Engineer: The starting design is an antibody Fv against a DHHA1 domain-containing protein from Chloroflexota.

The target sequence is MKHFSIGARDYQKWNGRLIWTTLSLEDRHKIGYPGRDDADLVNVLSSVEDMDVCVIFIEQSDGTVKVSWRAKLGFDVSAVAIQFEGGGHKPAAGATIQGQLDSVKEDVLKATRKLL

The starting Fv is VH: EVKLEESGGGLVQPGGSMKLSCVASRFNFSTSTMNWVRQSPEKGLEWVAQIESKAYNYATHYAESVKGRFTISRDDSKSSVYLQMNNLRAEDTGIYYCTGPEFLNWGQGTLVTVSA VL: DIVMTQAAPSVPVTPGESVSISCRSSKSLLDDYGYNELYWFLQRPGQSPQLLIYRASDRLSGVPDRFSGSGSGTAFTLRISRVEAEDVGVYYCMQGYEAPYTFGAGTKLELK

The predicted pose of the binder on its target:
Amino acid sequence: MKHFSIGARDYQKWNGRLIWTTLSLEDRHKIGYPGRDDADLVNVLSSVEDMDVCVIFIEQSDGTVKVSWRAKLGFDVSAVAIQFEGGGHKPAAGATIQGQLDSVKEDVLKATRKLL
Amino acid sequence: EVKLEESGGGLVQPGGSMKLSCVASRFNFSTSTMNWVRQSPEKGLEWVAQIESKAYNYATHYAESVKGRFTISRDDSKSSVYLQMNNLRAEDTGIYYCTGPEFLNWGQGTLVTVSA
Amino acid sequence: DIVMTQAAPSVPVTPGESVSISCRSSKSLLDDYGYNELYWFLQRPGQSPQLLIYRASDRLSGVPDRFSGSGSGTAFTLRISRVEAEDVGVYYCMQGYEAPYTFGAGTKLELK
């Protein structure tokens, strides 16, 4: 099992049901994370007990943010991803969103909370 | 906690019409795909129809046995899904269940009897 | 349409025994994301079906750990260890791979 290695910044919660984490460009350089693939991080976060939906935000050097969602049964994260011109399946979806990390995070989390 | 309550079943003559209703509570209905599934001794459990959420432009899908005769619809403001059944036949007799996404939540069912 | 076959219409069991219920599909249920879209339901007498196992092997929260699902592609098994009286009822498999979603005919678990 692989771990997100930047220590105490593993994730944040809302209402005990939504968790998320961000990986800024600075975070990626610090930990030597050369890939743009978020699969390992999402798998780790999705294993957190009592989570219904999780979201990963990965800042890209081209001014976009790669967003990945995962959900437990009964929540359709692809319905949220579609709103941001992304897609996927009910348990797993993604989008690449133009904007600053904090702004994208705010917009995505607002839309994602509506699933809960 | 989630509750799905079907209504509208009863006795109807062959060729007749009937409209079933299902009201959801404690549920993010507007982001959820909804289904009707029926059960009879002769055919067991049989998926009948599905209506997707607004994110999928409310797309509908039907079992071949009911296509052209049944219409699924929803009203997100009332957290309700409906099944309009026309030109009913004896083989449509059964218990009709409303289900949530991925068949996680089921109502108690409403009995439809098509008999002369 | 994908045909779901449960070869055994009933399985007699003594409480405390372990049993397995089989389900086969006419087409692979493995999707592009690596999920087997196979679902197991229990319908107890007088009740609506209730979901036990989703995506072949994932146990729904609140379902006892004596229930486990396995299999891939076209062949699936529900195993119930240490059967209890409350486990009696009809077990259905269902494919969620593509519409029309289809159910097996059911396997009735009966106490001897």
């Amino acid at each position: 099992m692989k771990h997100f290695s930047i220590g105490a910044r593993d994730y944040q919660k809302w209402n005990g049901r939504l968790i998320w984490t961000t990986l800024s460009l600075e975070d990626r350089h610090k930990i030597g994370y050369p890939g743009r693939d978020d699969a390992d991080l999402v798998n780790v976060l999705s294993s957190v007990e009592d989570m219904d939906v999780c979201v990963i935000f990965i800042e890209q050097s081209d001014g976009t943010v790669k967003v990945s969602w995962r959900a437990k049964l009964g929540f359709d994260v692809s319905a949220v991803a579609i709103q941001f011109e992304g897609g996927g399946h009910k348990p797993a979806a993604g989008a690449t969103i133009q904007g600053q990390l904090d702004s994208v995070k705010e917009d995505v989390l607002k839309a994602t909370r509506k699933l809960l | 906690e989630v509750k799905l309550e079907e209504s509208g079943g009863g006795l109807v003559q062959p060729g007749g019409s009937m409209k079933l209703s299902c009201v959801a509570s404690r549920f993010n209905f507007s982001t959820s795909t909804m289904n009707w599934v029926r059960q009879s001794p002769e055919k067991g459990l049989e998926w009948v129809a599905q209506i997707e959420s607004k994110a999928y432009n409310y797309a509908t899908h039907y079992a071949e046995s009911v296509k052209g005769r049944f219409t699924i619809s929803r009203d997100d403001s009332k957290s309700s899904v409906y099944l309009q059944m026309n030109n009913l036949r004896a083989e449509d007799t059964g218990i009709y269940y409303c289900t949530g996404p991925e068949f996680l939540n089921w109502g108690q069912g409403t009995l439809v009897t098509v008999s002369a | 349409d994908i045909v779901m076959t449960q070869a055994a219409p009933s399985v007699p069991v003594t409480p405390g025994e372990s049993v397995s219920i089989s389900c086969r599909s006419s087409k692979s249920l493995l999707d592009d994301y690596g999920y087997n879209e196979l679902y197991w339901f229990l319908q107890r007498p007088g009740q609506s079906p209730q979901l036990l196992i989703y995506r072949a092997s994932d146990r729904l929260s609140g379902v006892p750990d004596r229930f486990s699902g396995s299999g891939s592609g076209t062949a699936f098994t529900l195993r119930i260890s240490r059967v209890e009286a409350e486990d009696v009822g009809v077990y259905y498999c269902m494919q969620g791979y593509e519409a029309p979603y289809t159910f097996g005919a059911g396997t009735k678990l009966e106490l001897k």

How does it sit?

Analyst: Every structure and outcome here is computed, not measured. Numbering runs sequentially along each chain. Heavy Pro101, Glu102 and Leu104 in CDR-H3 meet the target's loop residues Leu73, Gly74 and Lys90. In CDR-H2, heavy Ala55 and Tyr56 cover the target from Asp76 into the helix bearing Ala79 and Ile82. In CDR-H1, heavy Asn28 and Thr31 reach its terminal leucines, Leu115 and Leu116. Light Tyr33, Tyr35 and Arg55 lie along target His89 and Pro91, while light Tyr54 touches Leu73.

Engineer: Is heavy N28Y/light Y33H likely to harm binding?

Analyst: Yes, it is predicted to bind worse than the start. Heavy Asn28 hydrogen-bonds to the target's Leu116 backbone, and light Tyr33 rests against target His89. A bulky tyrosine may not reproduce that bond, and histidine offers a smaller ring, but the mutant has no reliable pose to check. The start remains the current lead.

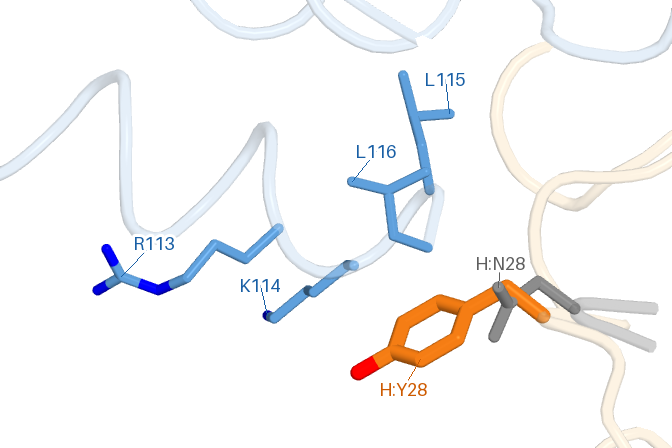
Heavy N28Y near target Lys114, Leu115 and Leu116, with the old side chain gray, the new one orange and target residues blue. Throughout, dashed lines are the polar contacts of just the one model drawn; the discussion ignores those that don't recur across predictions.

Engineer: Is heavy Y56D/light Y35F harmful or helpful to the complex?

Analyst: Harmful, by prediction. Heavy Tyr56 hydrogen-bonds to target Asp76 and Ser78 while covering Ala79 and Ile82. Aspartate would remove the ring and bring negative charge near Asp76. Light Phe35 keeps the ring that meets target Pro91, so I suspect the heavy swap, though the mutant's placement is uncertain.

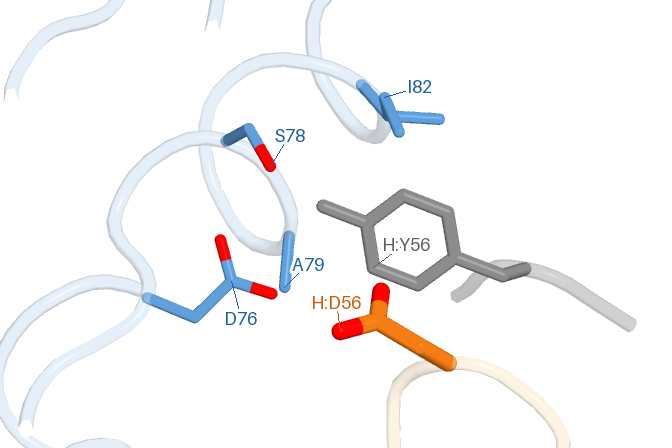
Heavy Y56D with target Asp76, Ser78, Ala79 and Ile82.

Engineer: Suppose we introduce heavy P101L/E102D. What happens to binding?

Analyst: It would likely improve. Heavy Pro101 touches only target Gly74, whereas leucine also reaches Phe75, Asp76 and Lys90. Heavy Asp102 keeps glutamate's Leu73 contact and its hydrogen bond to the Gly74 backbone, and forms a salt bridge with Lys90. Fuller packing and charge pairing could both contribute. This becomes the current lead.

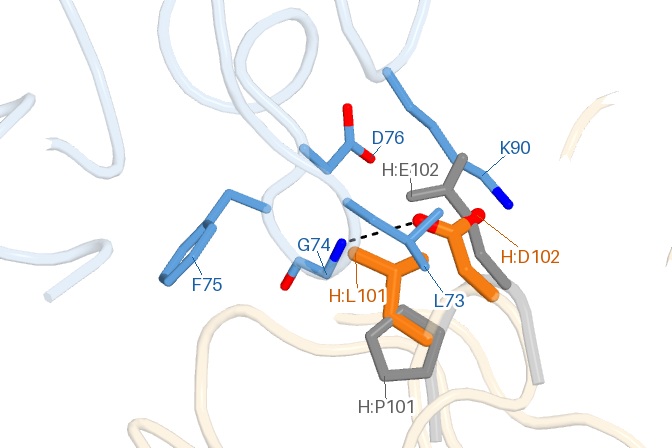
Heavy P101L/E102D with target Leu73, Gly74, Phe75, Asp76 and Lys90.

Engineer: Should heavy Y56N/light Y33W be avoided?

Analyst: Yes, predicted binding drops sharply, and no dependable pose emerges. Asparagine can hydrogen-bond, but is probably too short to span target Asp76 through Ile82 as heavy Tyr56 does. Tryptophan at light 33 may also fit poorly beside target His89.

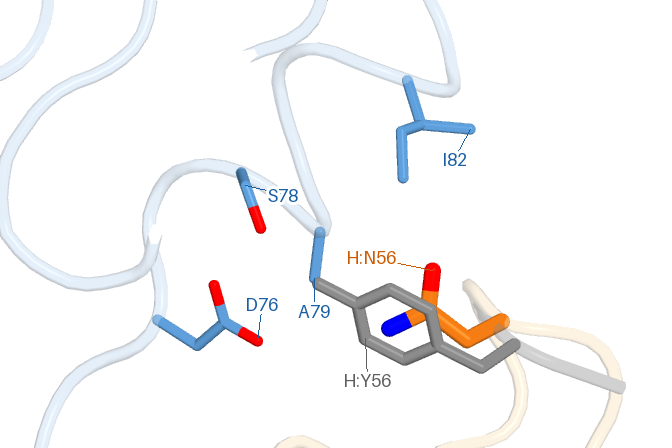
Heavy Y56N beside target Asp76, Ser78, Ala79 and Ile82.

Engineer: True or false: heavy D102M/light Y33F makes this a weaker binder.

Analyst: True, it is modelled as much weaker. Methionine cannot form heavy Asp102's salt bridge with target Lys90, and phenylalanine strips the hydroxyl from the light-chain ring beside target His89. With the new arrangement unresolved, I cannot tell which matters more.

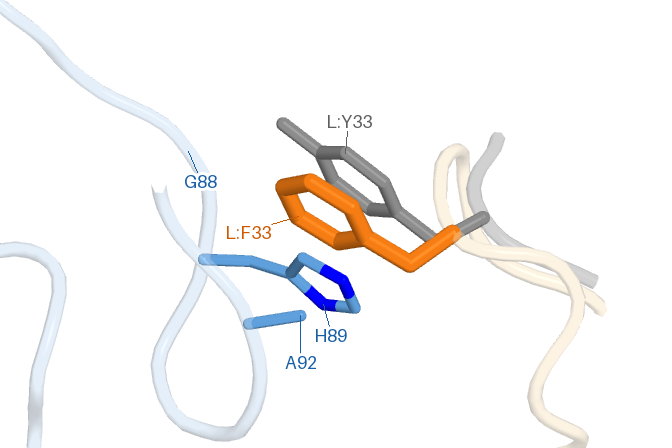
Light Y33F, laid onto the earlier design's pose, with target Gly88, His89 and Ala92.

Engineer: Is heavy D102S/light Y33H/Y35R likely to hurt?

Analyst: Yes, the predicted loss is large. Serine removes the negative charge facing target Lys90, and both light tyrosines along target His89 and Pro91 are replaced. Arginine would also add positive charge near the loop carrying Lys90. These are only possible causes, since the mutant cannot be placed with confidence.

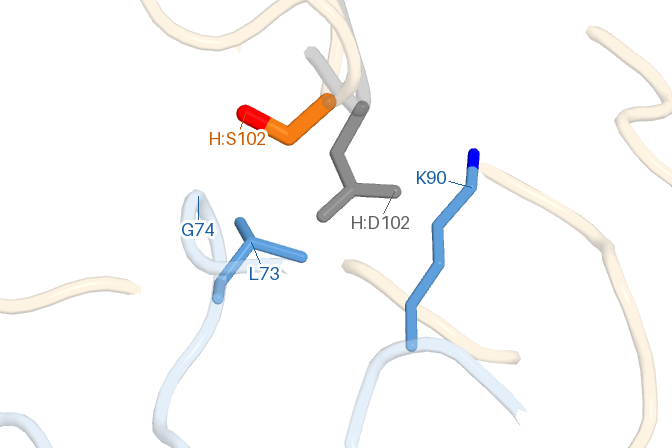
Heavy D102S, overlaid on the earlier design's pose, with target Leu73, Gly74 and Lys90.

Engineer: Does heavy N28E/light R55L help or harm the complex?

Analyst: It is expected to harm it badly. In the current lead, heavy Asn28 hydrogen-bonds to the backbone of target Lys114, and light Arg55 lies against target Pro91. Glutamate cannot donate a hydrogen bond to a backbone carbonyl, and leucine lacks arginine's reach. Either might matter, but there is no trustworthy pose to inspect.

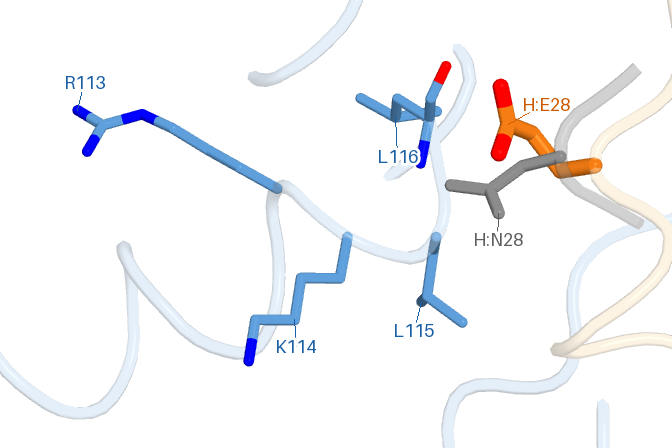
Heavy N28E near target Arg113, Lys114, Leu115 and Leu116.

Engineer: What would heavy L101G/D102E do to binding?

Analyst: Probably little at all. Glycine gives up leucine's broad packing and only grazes target Leu73 and Gly74. Glutamate keeps the Gly74 backbone bond and touches Lys90 without a salt bridge. The contacts do not explain why those losses cost so little, but they suggest neither leucine nor the bridge is indispensable. The current lead stays.

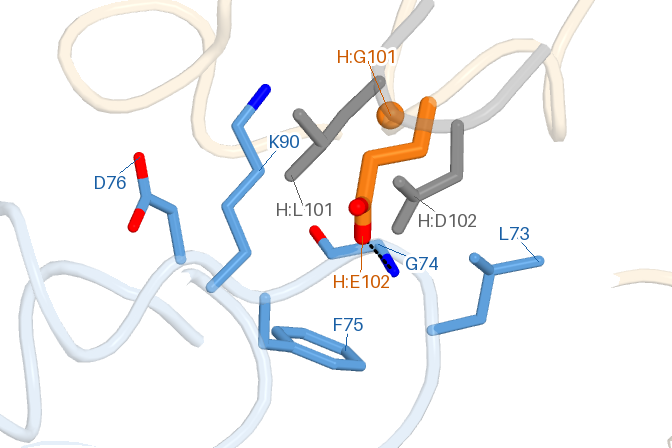
Heavy L101G/D102E with target Leu73, Gly74, Phe75, Asp76 and Lys90.

Engineer: Should we steer clear of light Y35L/G96L?

Analyst: No, it boosts predicted binding. Light Tyr35 touches target His89 and Pro91, while leucine here touches just His89. Position 96, in CDR-L3, makes no lasting target contact as glycine or leucine. It might help shape the binder's loops, but the contacts do not account for the gain. Both swaps carry forward into the current lead.

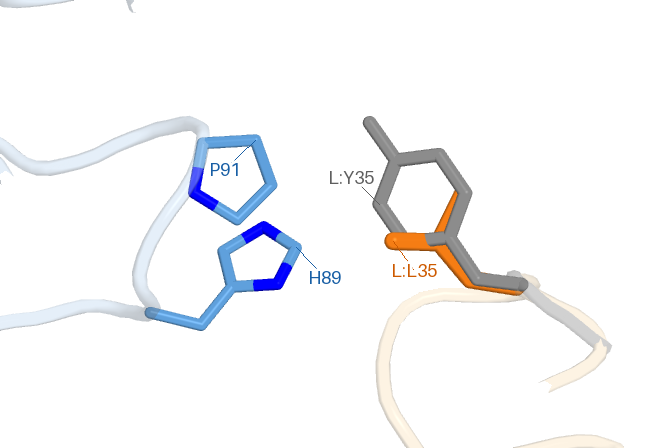
Light Y35L beside target His89 and Pro91.

Engineer: True or false: heavy Y56L/L101F/light Y33N weakens binding.

Analyst: True, and greatly so in the prediction, which finds no convincing pose. Leucine at heavy 56 cannot make tyrosine's hydrogen bonds to target Asp76 and Ser78. Phenylalanine at heavy 101 may crowd the Gly74 loop, and asparagine at light 33 removes the ring against target His89.

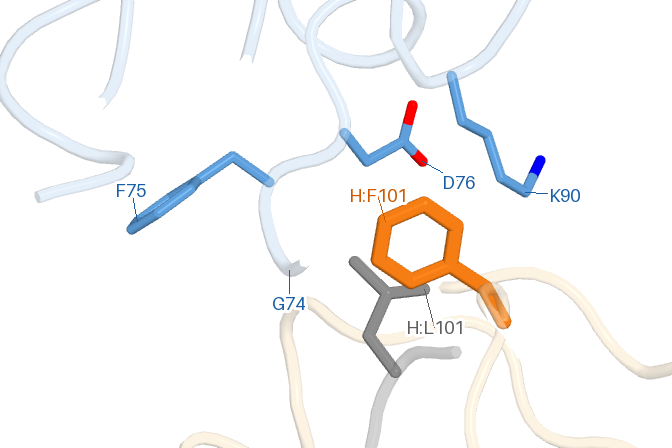
Heavy L101F with target Gly74, Phe75, Asp76 and Lys90.

Engineer: Is heavy Y56Q/L101R likely to be detrimental?

Analyst: Yes, it is predicted to be far worse. Glutamine is polar but lacks tyrosine's flat surface for target Ala79 and Ile82. Arginine at heavy 101 could pair with target Asp76, yet would also approach the positive Lys90. The pose is too uncertain to settle that.

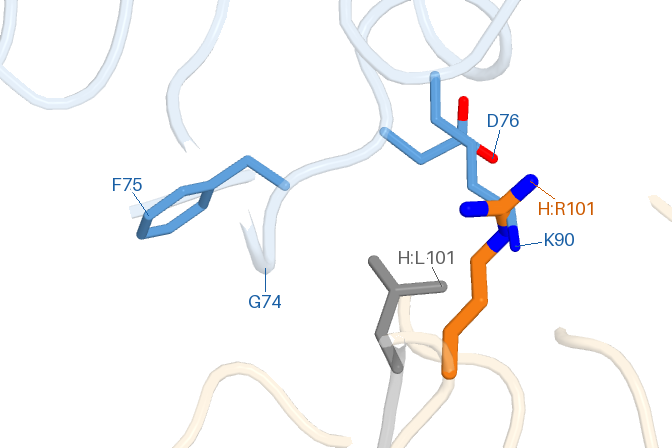
Heavy L101R, placed on the earlier design's pose, with target Gly74, Phe75, Asp76 and Lys90.

Engineer: Is heavy N28S/T31A/light Y54G harmful or helpful?

Analyst: Helpful, according to the prediction. Heavy Ser28 keeps asparagine's backbone bond to target Lys114 and its Leu116 contact, though it lets go of Leu115. Heavy Ala31 touches Leu115 as threonine does. In the framework, light Gly54 scarcely reaches target Leu73, where tyrosine rested, but light Arg55 now contacts it, and heavy Asp102 settles against Gly74. Smaller side chains may allow a closer fit, though no single swap can be credited. This is now the current lead.

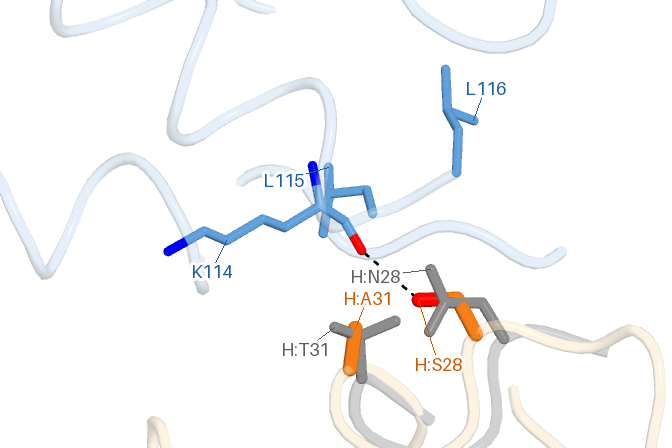
Heavy N28S/T31A with target Lys114, Leu115 and Leu116.

Engineer: Suppose heavy L101Y/light G54I goes in. What happens?

Analyst: Binding would probably weaken a great deal. Tyrosine puts a large ring where heavy Leu101 fits against target Gly74, Phe75, Asp76 and Lys90, and branched isoleucine refills the space beside target Leu73. Crowding is plausible, though no firm pose confirms it.

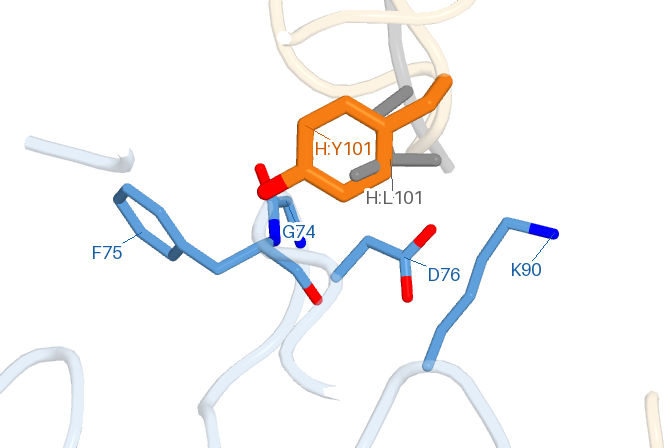
Heavy L101Y, superimposed on the earlier design's pose, with target Gly74, Phe75, Asp76 and Lys90.

Engineer: Is heavy L101H/light Y33T one to avoid?

Analyst: Yes, computed binding falls steeply. Yet histidine touches the same target residues as leucine, and threonine still meets target His89. Light Leu35 loses its His89 contact, while heavy Ser28 gains backbone bonds to target Leu115 and Leu116. These shifts hardly explain the drop. Perhaps burying a polar ring is costly, or threonine covers His89 less well than tyrosine.

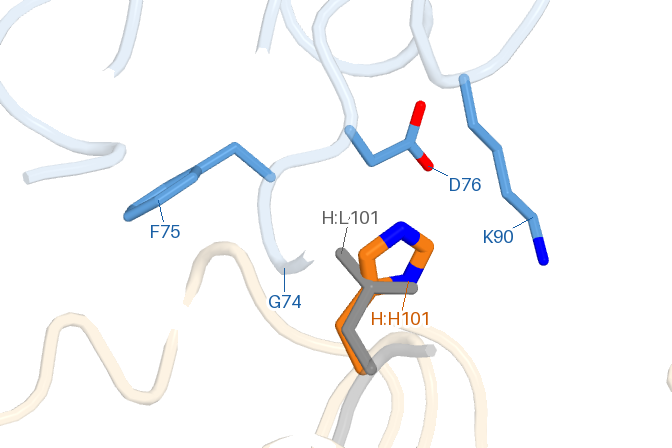
Heavy L101H against target Gly74, Phe75, Asp76 and Lys90.

Engineer: True or false: heavy Y56R/D102N makes a weaker binder.

Analyst: True, far weaker by prediction. Arginine forms a salt bridge with target Asp76 and keeps the Ser78 hydrogen bond, but abandons Ala79 and Ile82 and sits near the like-charged Lys90. Heavy Asn102 retains the Gly74 backbone bond and touches Leu73, while heavy Glu52 pairs with Lys90. The new salt bridges apparently cannot offset lost packing, repulsion or the missing charge at 102.

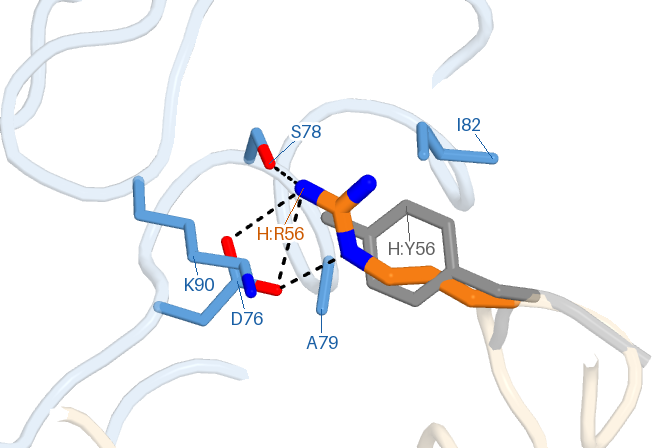
Heavy Y56R with target Asp76, Ser78, Ala79, Ile82 and Lys90.

Engineer: Is heavy S28Y/light L35A/Y39G likely to damage binding?

Analyst: Yes, the expected damage is severe. Heavy Tyr28 lies against target Leu115 and Leu116 but loses serine's bond to the Lys114 backbone. In the current lead, light Leu35 touches target His89 and Pro91, and light Tyr39 in CDR-L1 touches Leu73. Alanine and glycine hold none of those contacts, so the grip probably loosens in several places.

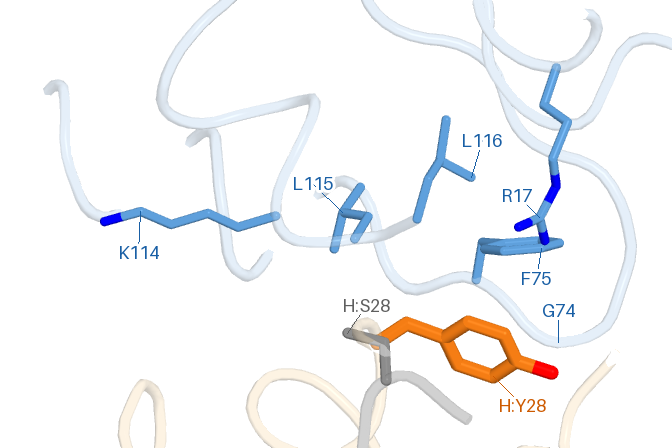
Heavy S28Y with target Arg17, Gly74, Phe75, Lys114, Leu115 and Leu116.

Engineer: Which design is best overall?

Analyst: The one carrying heavy N28S/T31A/P101L/E102D and light Y35L/Y54G/G96L. It is predicted to bind far better than the start, with moderate confidence in the interface.

Its sequence is VH: EVKLEESGGGLVQPGGSMKLSCVASRFSFSASTMNWVRQSPEKGLEWVAQIESKAYNYATHYAESVKGRFTISRDDSKSSVYLQMNNLRAEDTGIYYCTGLDFLNWGQGTLVTVSA VL: DIVMTQAAPSVPVTPGESVSISCRSSKSLLDDYGLNELYWFLQRPGQSPQLLIGRASDRLSGVPDRFSGSGSGTAFTLRISRVEAEDVGVYYCMQLYEAPYTFGAGTKLELK

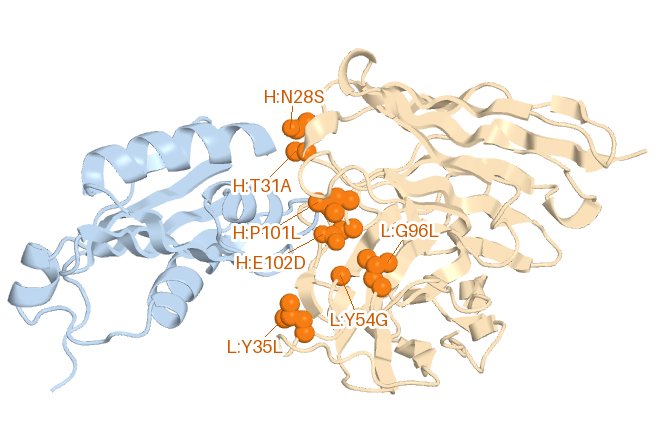
The final complex, with the target pale blue, the binder pale orange and side chains that differ from the start as orange spheres.

Engineer: What does this target want from a binder?

Analyst: The predictions favor tyrosine at heavy 56, hydrogen-bonding to target Asp76 and Ser78 while covering Ala79 and Ile82. At the Gly74 loop, they favor leucine at heavy 101, though glycine is tolerated alongside Glu102, and an acidic residue at heavy 102. The bond from 102 to the Gly74 backbone persists in every lead, while the Lys90 salt bridge does not.

By the target's terminal leucines, they favor small residues, with serine at heavy 28 bonding to backbone and alanine at 31. On the light chain, they favor Tyr33 and Leu35 along target His89 and Pro91, Tyr39 and Arg55 against Leu73, glycine at 54, and leucine at 96, away from the target.

They argue against replacing heavy Tyr56 or light Tyr33, putting aromatics or arginine at heavy 101, removing the acid at heavy 102, and placing tyrosine or glutamate at heavy 28. Every mutant combines swaps, so these preferences are inferred from recurring patterns and none is isolated.